Target, a YokE-like PH domain-containing protein from Clostridium: MYFLEDGIFIGNKFIEYIDIRSLDFIEEKNDVFIIKIYYIFLEKDFTVSYKINHDSKSKIEDYINSLSINVNINGE

Starting antibody Fv (heavy chain H: and light chain L:, each numbered sequentially): VH: QVQLVQSGAEVKKPGASVKVSCKASGYTSILQLTHWVRQAPGQGLEWMGYIILSRGKTKYNEKFKGKATMTSDTSASTAYMELSSLRSDDTAVYYCARPKQFQQPLAYWGQGTTVTVSS VL: DIVMTQSPSTLSASVGDRVTITCKASQSVSKYLAWYQQKPGKAPKLLISDASTLQSGVPSRFSGSGSGTEFTLTISSLQPDDFATYFCQQYFSRTLTFGQGTKLEIK

Computed backbone of the complex, before any changes:
């Protein structure tokens, strides 16, 4: 998963920030976090999930909070 | 605390061009999204398109492709819209507007720029 | 494009009246619907986001409801400051579209 200037590259998909409704951080067992990205493309709703490690979470949150997109933090 | 200040009113003849500016202040996001909205006299609001200033990336309402050209100066936090080959039915107030975040409605509006096209 | 249709186009009412303005979308826009107020010579003002979320500084007599294709703006007790034109707008699509507007006039 790569954060580019105008979007997120995840798997073989590019999701523009302008299409992102929300970004949820979900804590799993063993210090694993899942990022769920809810986005609109071609007037339809989509969800994609990506696994991140605990060490990356705060850096990703800080970067995303600078991007004027809606971010939800689920869990503790 | 976000302010959008637009350039002043313009009077143009048919066939001319006009360039409207929209300068933002008080905005700290690295992604600066500006929309353009037009309102002809006595009419409703029409979305014209947007520009993301940092990359100059645009999307146009198909109705205004070939009429409007959106550009930006990111270092000046300024969006521009140029209207070409002006006709009398291009007479309108042109607003710039910004959401607070992506996927949010337009919370911040410029004061509007009146463009009058007359012979 | 998602077509937004408002009704009525013009509404005459008196101070103290309860008024309702409706907005219909040509396809589902989920909750991604905003309401704006515009007074002559001024830029539109955002009143409501996400169908029902009142913006800061907007009087509590304004409320919004609906989801999908049908939405309402309600003013529970009309005040003199509320005579204006009201627009709905969807932001489900990258191509934003507005309703044609509802002019709220003094009776």
């Amino acid at each position: 998963m790569y954060f580019l200037e105008d979007g997120i590259f995840i798997g073989n998909k590019f999701i523009e920030y302008i299409d992102i409704r929300s970004l949820d951080f979900i804590e799993e067992k063993n210090d694993v976090f899942i990022i769920k990205i809810y986005y609109i493309f071609l007037e339809k709703d989509f969800t994609v999930s990506y696994k991140i490690n605990h060490d990356s979470k705060s850096k990703i949150e800080d970067y995303i909070n600078s991007l004027s997109i809606n971010v939800n933090i689920n869990g503790e | 605390q976000v302010q959008l200040v637009q350039s002043g009113a313009e009077v143009k003849k048919p066939g001319a061009s006009v360039k409207v500016s929209c300068k933002a202040s008080g905005y700290t996001s690295i992604l600066q999204l500006t929309h353009w909205v037009r309102q002809a006299p006595g009419q409703g609001l029409e979305w014209m398109g947007y520009i993301i200033l940092s990359r100059g990336k645009t999307k146009y309402n198909e109705k205004f492709k070939g009429k409007a050209t959106m550009t930006s100066d990111t270092s000046a936090s300024t969006a521009y819209m140029e209207l070409s080959s002006l006709r009398s039915d291009d007479t309108a107030v042109y607003y710039c507007a910004r959401p607070k975040q992506f996927q949010q409605p337009l919370a911040y509006w410029g004061q509007g720029t009146t463009v009058t096209v007359s012979s | 494009d998602i077509v937004m249709t408002q009704s009525p186009s013009t509404l005459s009412a008196s101070v103290g009246d309860r008024v309702t303005i409706t907005c219909k979308a040509s396809q589902s826009v989920s909750k991604y619907l905003a309401w704006y107020q515009q007074k002559p010579g001024k830029a539109p003002k955002l009143l409501i986001s996400d169908a029902s979320t009142l913006q800061s500084g907007v009087p509590s007599r304004f409320s919004g409801s609906g989801s999908g294709t049908e939405f309402t703006l309600t003013i529970s007790s009309l005040q003199p400051d509320d005579f204006a034109t009201y627009f709905c707008q969807q932001y489900f699509s990258r191509t934003l579209t507005f309703g044609q507007g509802t002019k709220l006039e003094i009776k």

All structures and binding outcomes here were predicted computationally, and none was measured.

The first variant carried H:L31E and was predicted to underperform the starting template. In CDR-H1, the leucine had only grazed target L67 and S68, and with glutamate the antibody could not be placed reliably. A charge may have been unwelcome beside the hydrophobic L67.

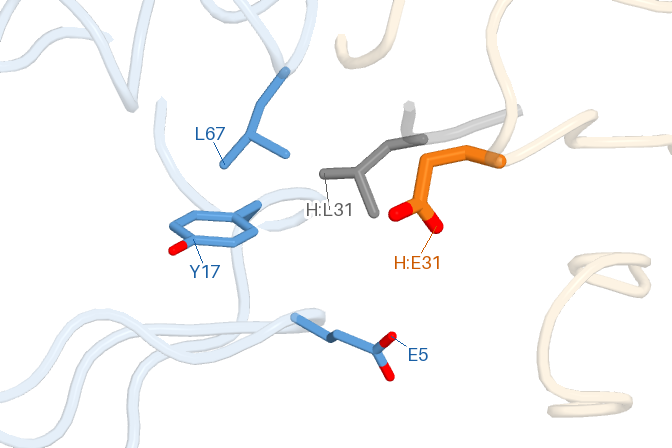
H:L31E near target E5, Y17 and L67, with the old side chain gray, the new one orange and target residues blue. The close-ups each come from a single predicted structure, whose polar contacts are dashed; the text follows the consensus of the predictions, so the two can differ.

Next came H:S54D, which gave a looser predicted binder than the template. This CDR-H2 serine had no consistent target contact, and the variant had no dependable pose, so the contacts did not explain the loss. Repulsion from nearby target E5 was one possibility.

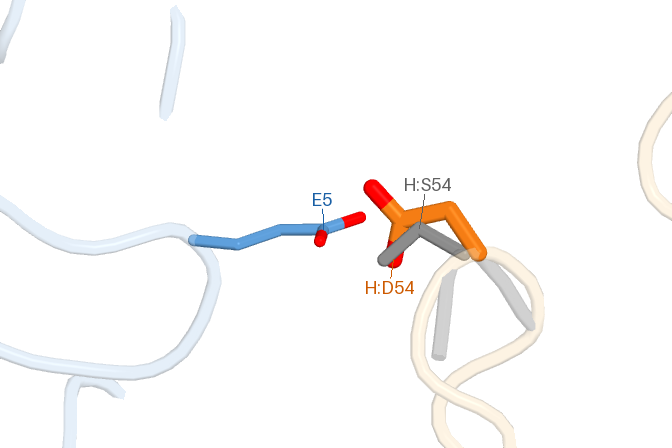
H:S54D near target E5, with the variant laid onto the template's pose.

With H:Q103D and L:F92L together, the complex was expected to form less readily. H:Q103 in CDR-H3 had hydrogen-bonded to target R21 and the I18 backbone, while L:F92 in CDR-L3 had rested against target I40 and E43. No trustworthy pose emerged. Aspartate may have been repelled by target D19, but neither mutation could be blamed separately.

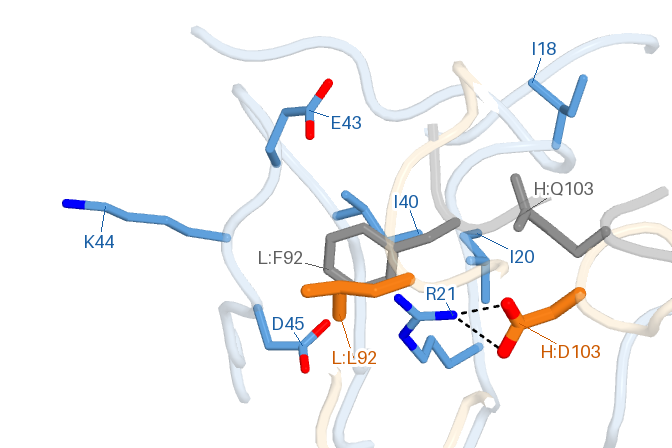
L:F92L and H:Q103D among target residues including I18, R21, I40 and E43.

The pair H:K57Y and L:Y32E seemed to hurt predicted binding badly. It removed the CDR-H2 lysine that formed salt bridges with target D6 and E16, and the CDR-L1 ring that lay against target R21. Glutamate might look like a natural partner for that arginine, but no reliable complex was found, and either mutation could have been responsible.

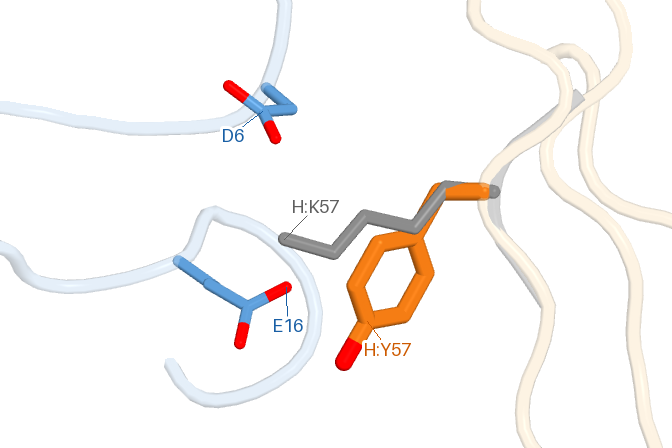
H:K57Y beside target D6 and E16, with the variant laid onto the template's pose.

Owing to H:Q103A and L:F92R, the modelled complex strengthened, and this variant became the template. Alanine gave up the glutamine's side-chain hydrogen bonds but stayed against target R21, now bonding to it through the backbone. L:R92 kept the phenylalanine's contacts and added a hydrogen bond to the target E43 backbone and a salt bridge with D45.

Elsewhere, L:I2 and L:S93 let go of target E43, while the heavy chain gained contacts at target S68 and I69. Arginine plausibly suited its site by offering both a long stem for packing and a charge for the acidic surface, although the gain belonged to the pair.

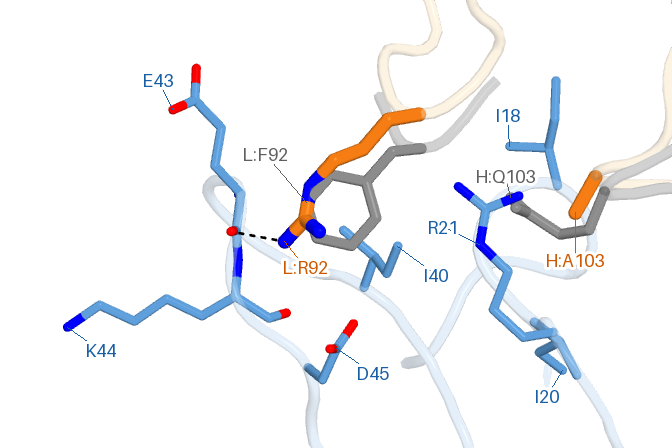
L:F92R and H:Q103A among target residues including R21, I40, E43 and D45.

The variant carrying H:S29R roughly matched the template in predicted binding and was not kept. The CDR-H1 serine had hydrogen-bonded to target S68, whereas arginine only brushed N65 and S68. H:Q101 gained a bond to the target N70 backbone and L:R92 slipped off target I40, so gains and losses may have cancelled.

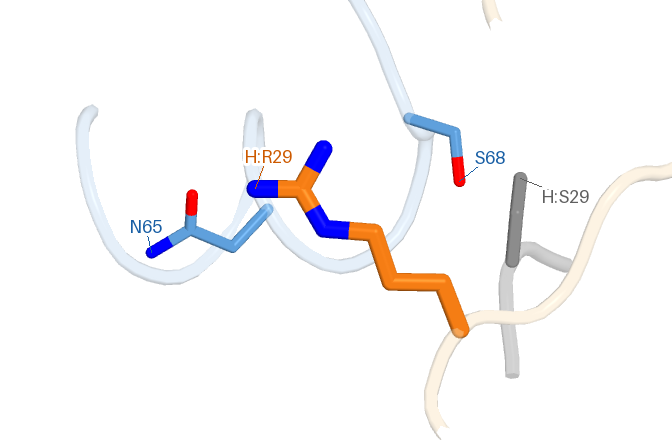
H:S29R near target N65 and S68, with the old binder laid onto the new pose.

H:F102L gave a tighter predicted binder and was carried forward. In CDR-H3, phenylalanine had leaned on target Y17, I18, S68 and I69. Leucine retained only the Y17 packing and the backbone hydrogen bond with S68, and several neighbours lost their S68 contacts. However, H:I30 gained packing and a backbone-to-backbone bond with target S66, suggesting that the smaller side chain let the heavy-chain loops settle differently.

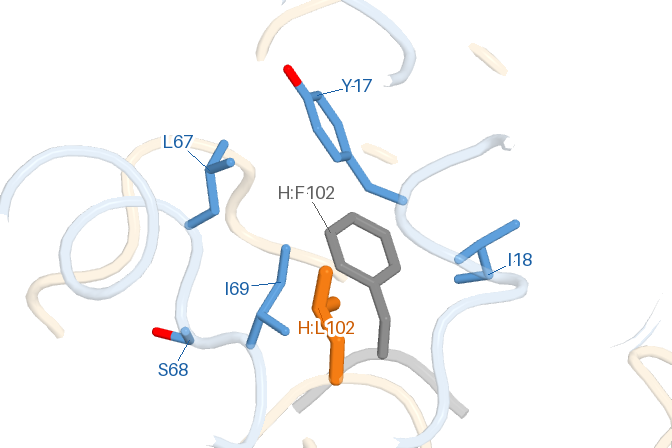
H:F102L with target Y17, I18, L67, S68 and I69.

Upon H:I30T and L:R92E, the complex was predicted to form less readily. Threonine in CDR-H1 held on to target S66 and added a hydrogen bond, but lost isoleucine's packing with Y63 and L67. L:E92 replaced the salt bridge to target D45 with two negative charges close together. Both lost hydrophobic contact and repulsion were plausible costs, and this variant did not separate them.

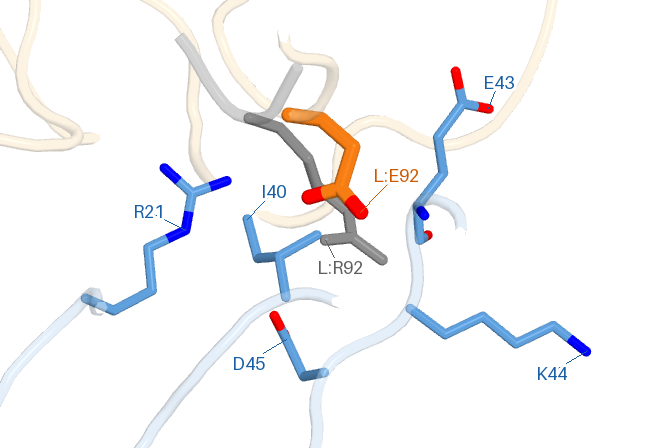
L:R92E with target R21, I40, E43, K44 and D45.

Combining H:Y50W and H:Q101F seemed to do little for computed binding, so the template stayed. Tryptophan in CDR-H2 covered target I18 as tyrosine had. Phenylalanine in CDR-H3 kept the contact with target N70 and also reached S68, to which H:S29 regained a hydrogen bond. These extra contacts brought no evident benefit.

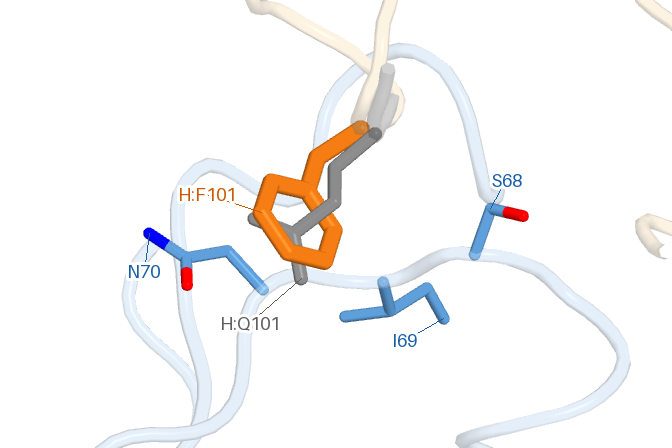
H:Q101F beside target S68, I69 and N70.

With L:R94Y, the modelled complex weakened. This CDR-L3 arginine had formed salt bridges with target E16 and D19 while lying against I18, and tyrosine kept only the I18 contact. From this variant alone, the cause could have been either the missing charge or the added ring.

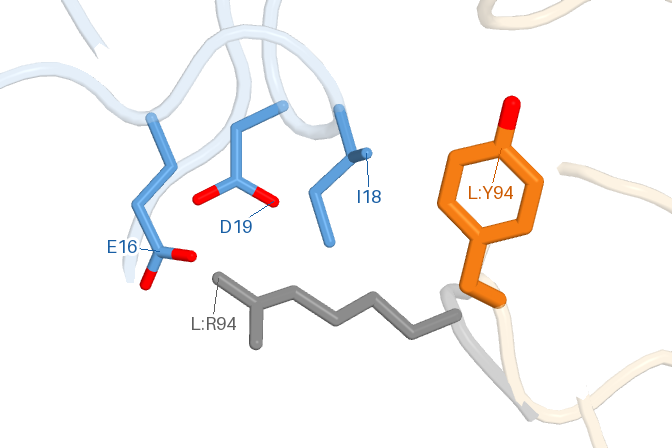
L:R94Y beside target E16, I18 and D19.

A variant carrying L:R94L was predicted to bind about as well as the template and was not adopted. Leucine also lost both salt bridges and kept the packing with target I18. The bridges therefore looked dispensable, and tyrosine's problem was more likely its size or shape.

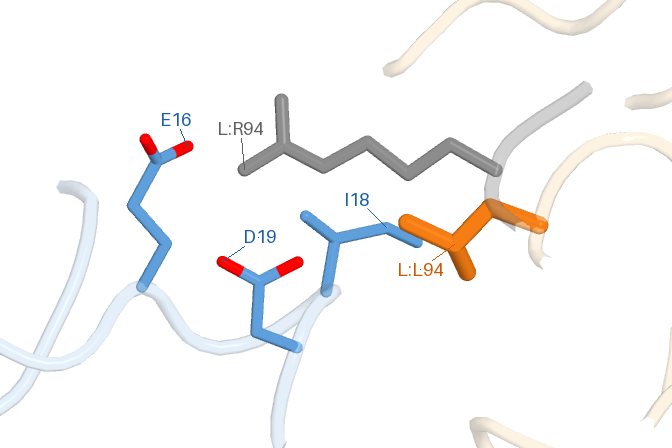
L:R94L beside target E16, I18 and D19.

H:K100R produced about as tight a predicted binder as the template, which was retained. Lysine and arginine alike only skimmed target S68 from this CDR-H3 position, so the swap preserved the charge and found no new partner.

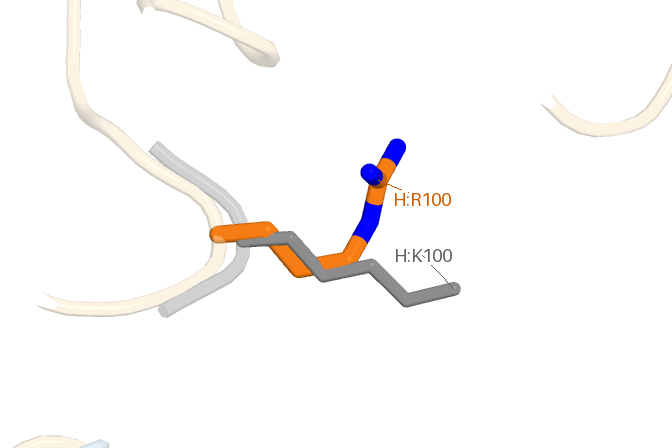
H:K100R, with no target residue close enough to be drawn.

After L:R94W, the complex was expected to form less readily. Tryptophan lost the salt bridges but lay against target I18 and hydrogen-bonded to its backbone and to D19, while H:L102 also reached I18. The contacts alone did not account for the decline. Taken with tyrosine and leucine, the result suggested that this site accommodated rigid aromatic rings poorly.

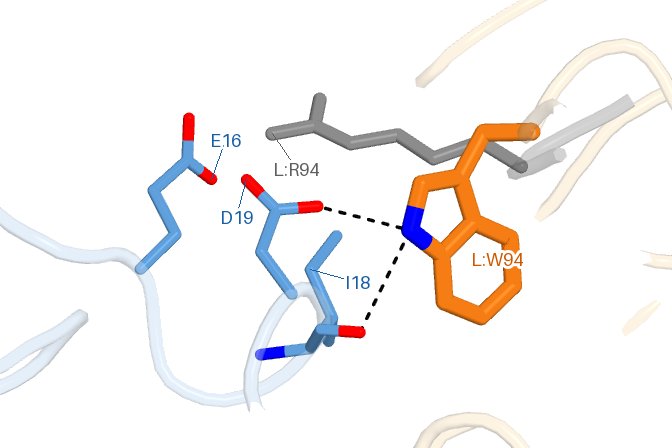
L:R94W beside target E16, I18 and D19.

The H:Q104D mutation seemed to help predicted binding and joined the template. The CDR-H3 glutamine had scarcely reached target N70, whereas the shorter aspartate hydrogen-bonded to it. H:L102 gained packing with target I18 and I69, and H:S29 bonded to the target L67 backbone, although L:R92 lost its backbone bond to target R21. A carboxylate is a good acceptor for an asparagine amide, and this link may have steadied the loop.

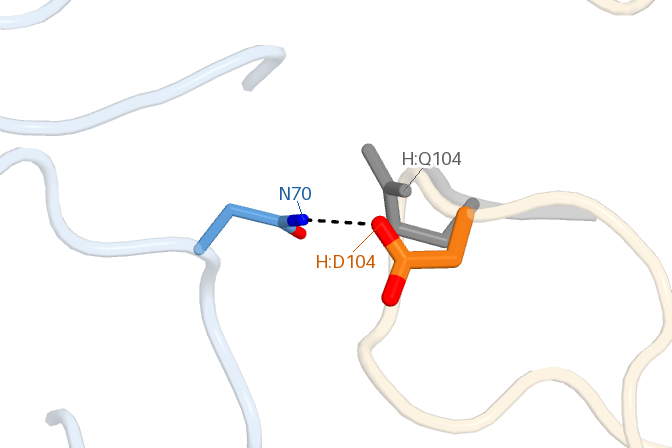
H:Q104D beside target N70.

Owing to H:L33I, the modelled complex weakened sharply. The CDR-H1 leucine had sat against target I18, which isoleucine hardly reached. Other contacts shifted too: H:L102 left target I69 and H:A103 lost its bond to target N70, despite new contacts around S68. Isoleucine branches closer to the backbone, and that difference in shape probably spoiled a close fit.

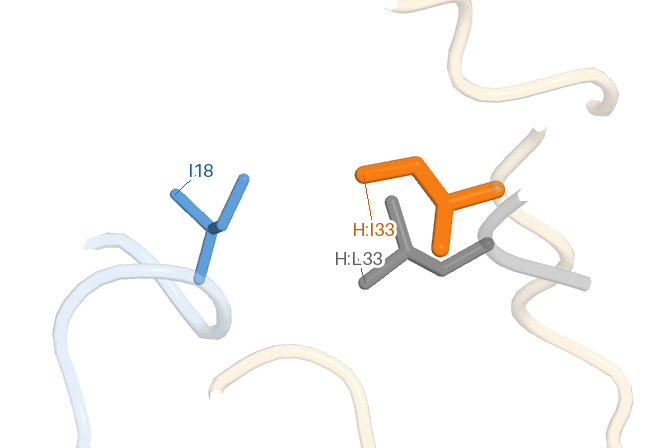
H:L33I beside target I18.

The variant with H:L31I and L:R94K underperformed the template in predicted binding. Isoleucine still touched target Y17 and L67, and lysine kept the I18 contact and D19 salt bridge but lost E16. H:L33 came away from target I18 as H:I52 moved onto it, and H:L102 lost target I69. The hydrophobic packing had rearranged, perhaps unfavorably.

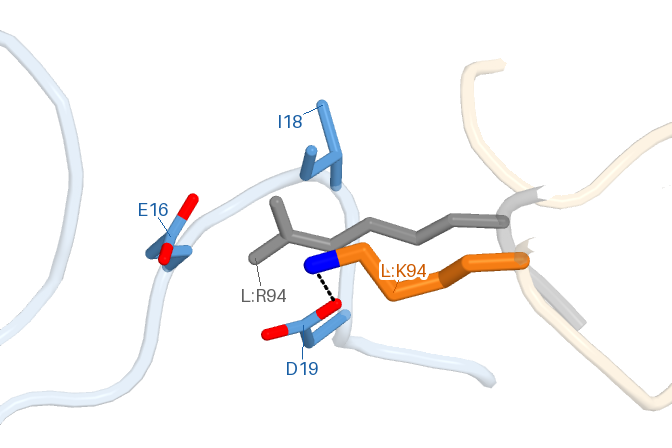
L:R94K beside target E16, I18 and D19.

L:R94K alone gave about as tight a predicted binder as the template, so arginine stayed. Lysine again contacted target I18 and paired with D19 but not E16. That pointed to H:L31I, alone or in combination with lysine, as the likely cost in the previous variant.

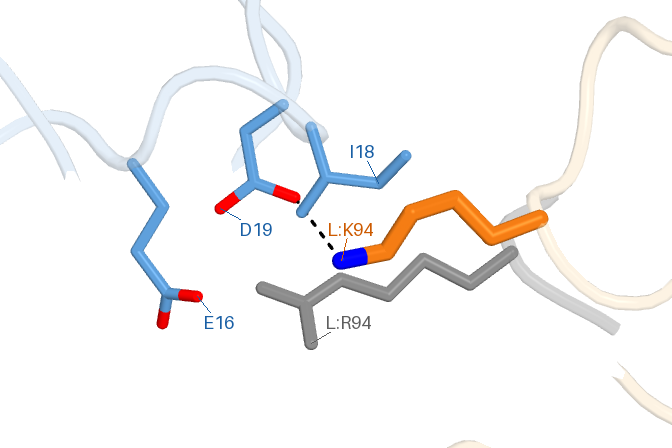
L:R94K as a single mutation, with target E16, I18 and D19.

The best design overall carried H:F102L, H:Q103A, H:Q104D and L:F92R. It was predicted to bind far better than the starting antibody, with moderate confidence in the modelled interface.

Its sequence: VH: QVQLVQSGAEVKKPGASVKVSCKASGYTSILQLTHWVRQAPGQGLEWMGYIILSRGKTKYNEKFKGKATMTSDTSASTAYMELSSLRSDDTAVYYCARPKQLADPLAYWGQGTTVTVSS VL: DIVMTQSPSTLSASVGDRVTITCKASQSVSKYLAWYQQKPGKAPKLLISDASTLQSGVPSRFSGSGSGTEFTLTISSLQPDDFATYFCQQYRSRTLTFGQGTKLEIK

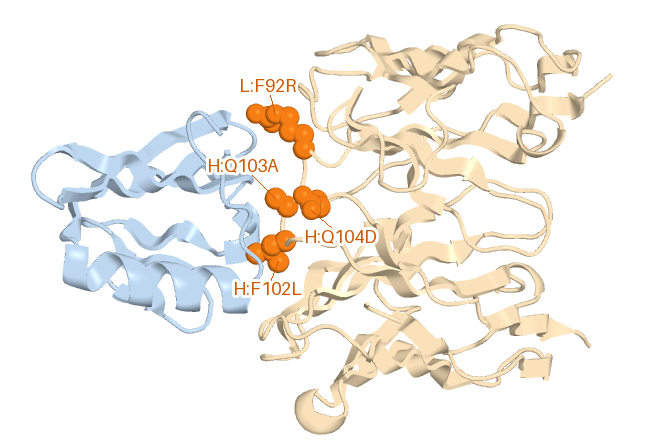
The whole final complex, with the target pale blue, the binder pale orange and side chains that differ from the start as orange spheres.

The predictions favored closely fitting hydrophobic side chains over target Y17, I18, L67 and I69: leucines at H:31, H:33 and H:102, supported by an aromatic at H:50. Backbone hydrogen bonds to target S66 and S68 bordered that patch, and aspartate was preferred over glutamine at H:104 as a partner for target N70. Alanine at H:103, against target R21, was favored together with arginine at L:92, facing target D45. H:R55 and H:K57 supplied further positive charges for target E5 and E16. At L:94, charge appeared optional, since arginine, lysine and leucine all served against target I18.

The predictions disfavored isoleucine at H:33 strongly, and probably at H:31 to a lesser degree, as well as aromatics at L:94 and acidic residues at H:31 or H:54. Glutamate at L:92 or L:32, aspartate at H:103, threonine at H:30 and tyrosine at H:57 also looked best avoided, though each was seen only alongside another mutation.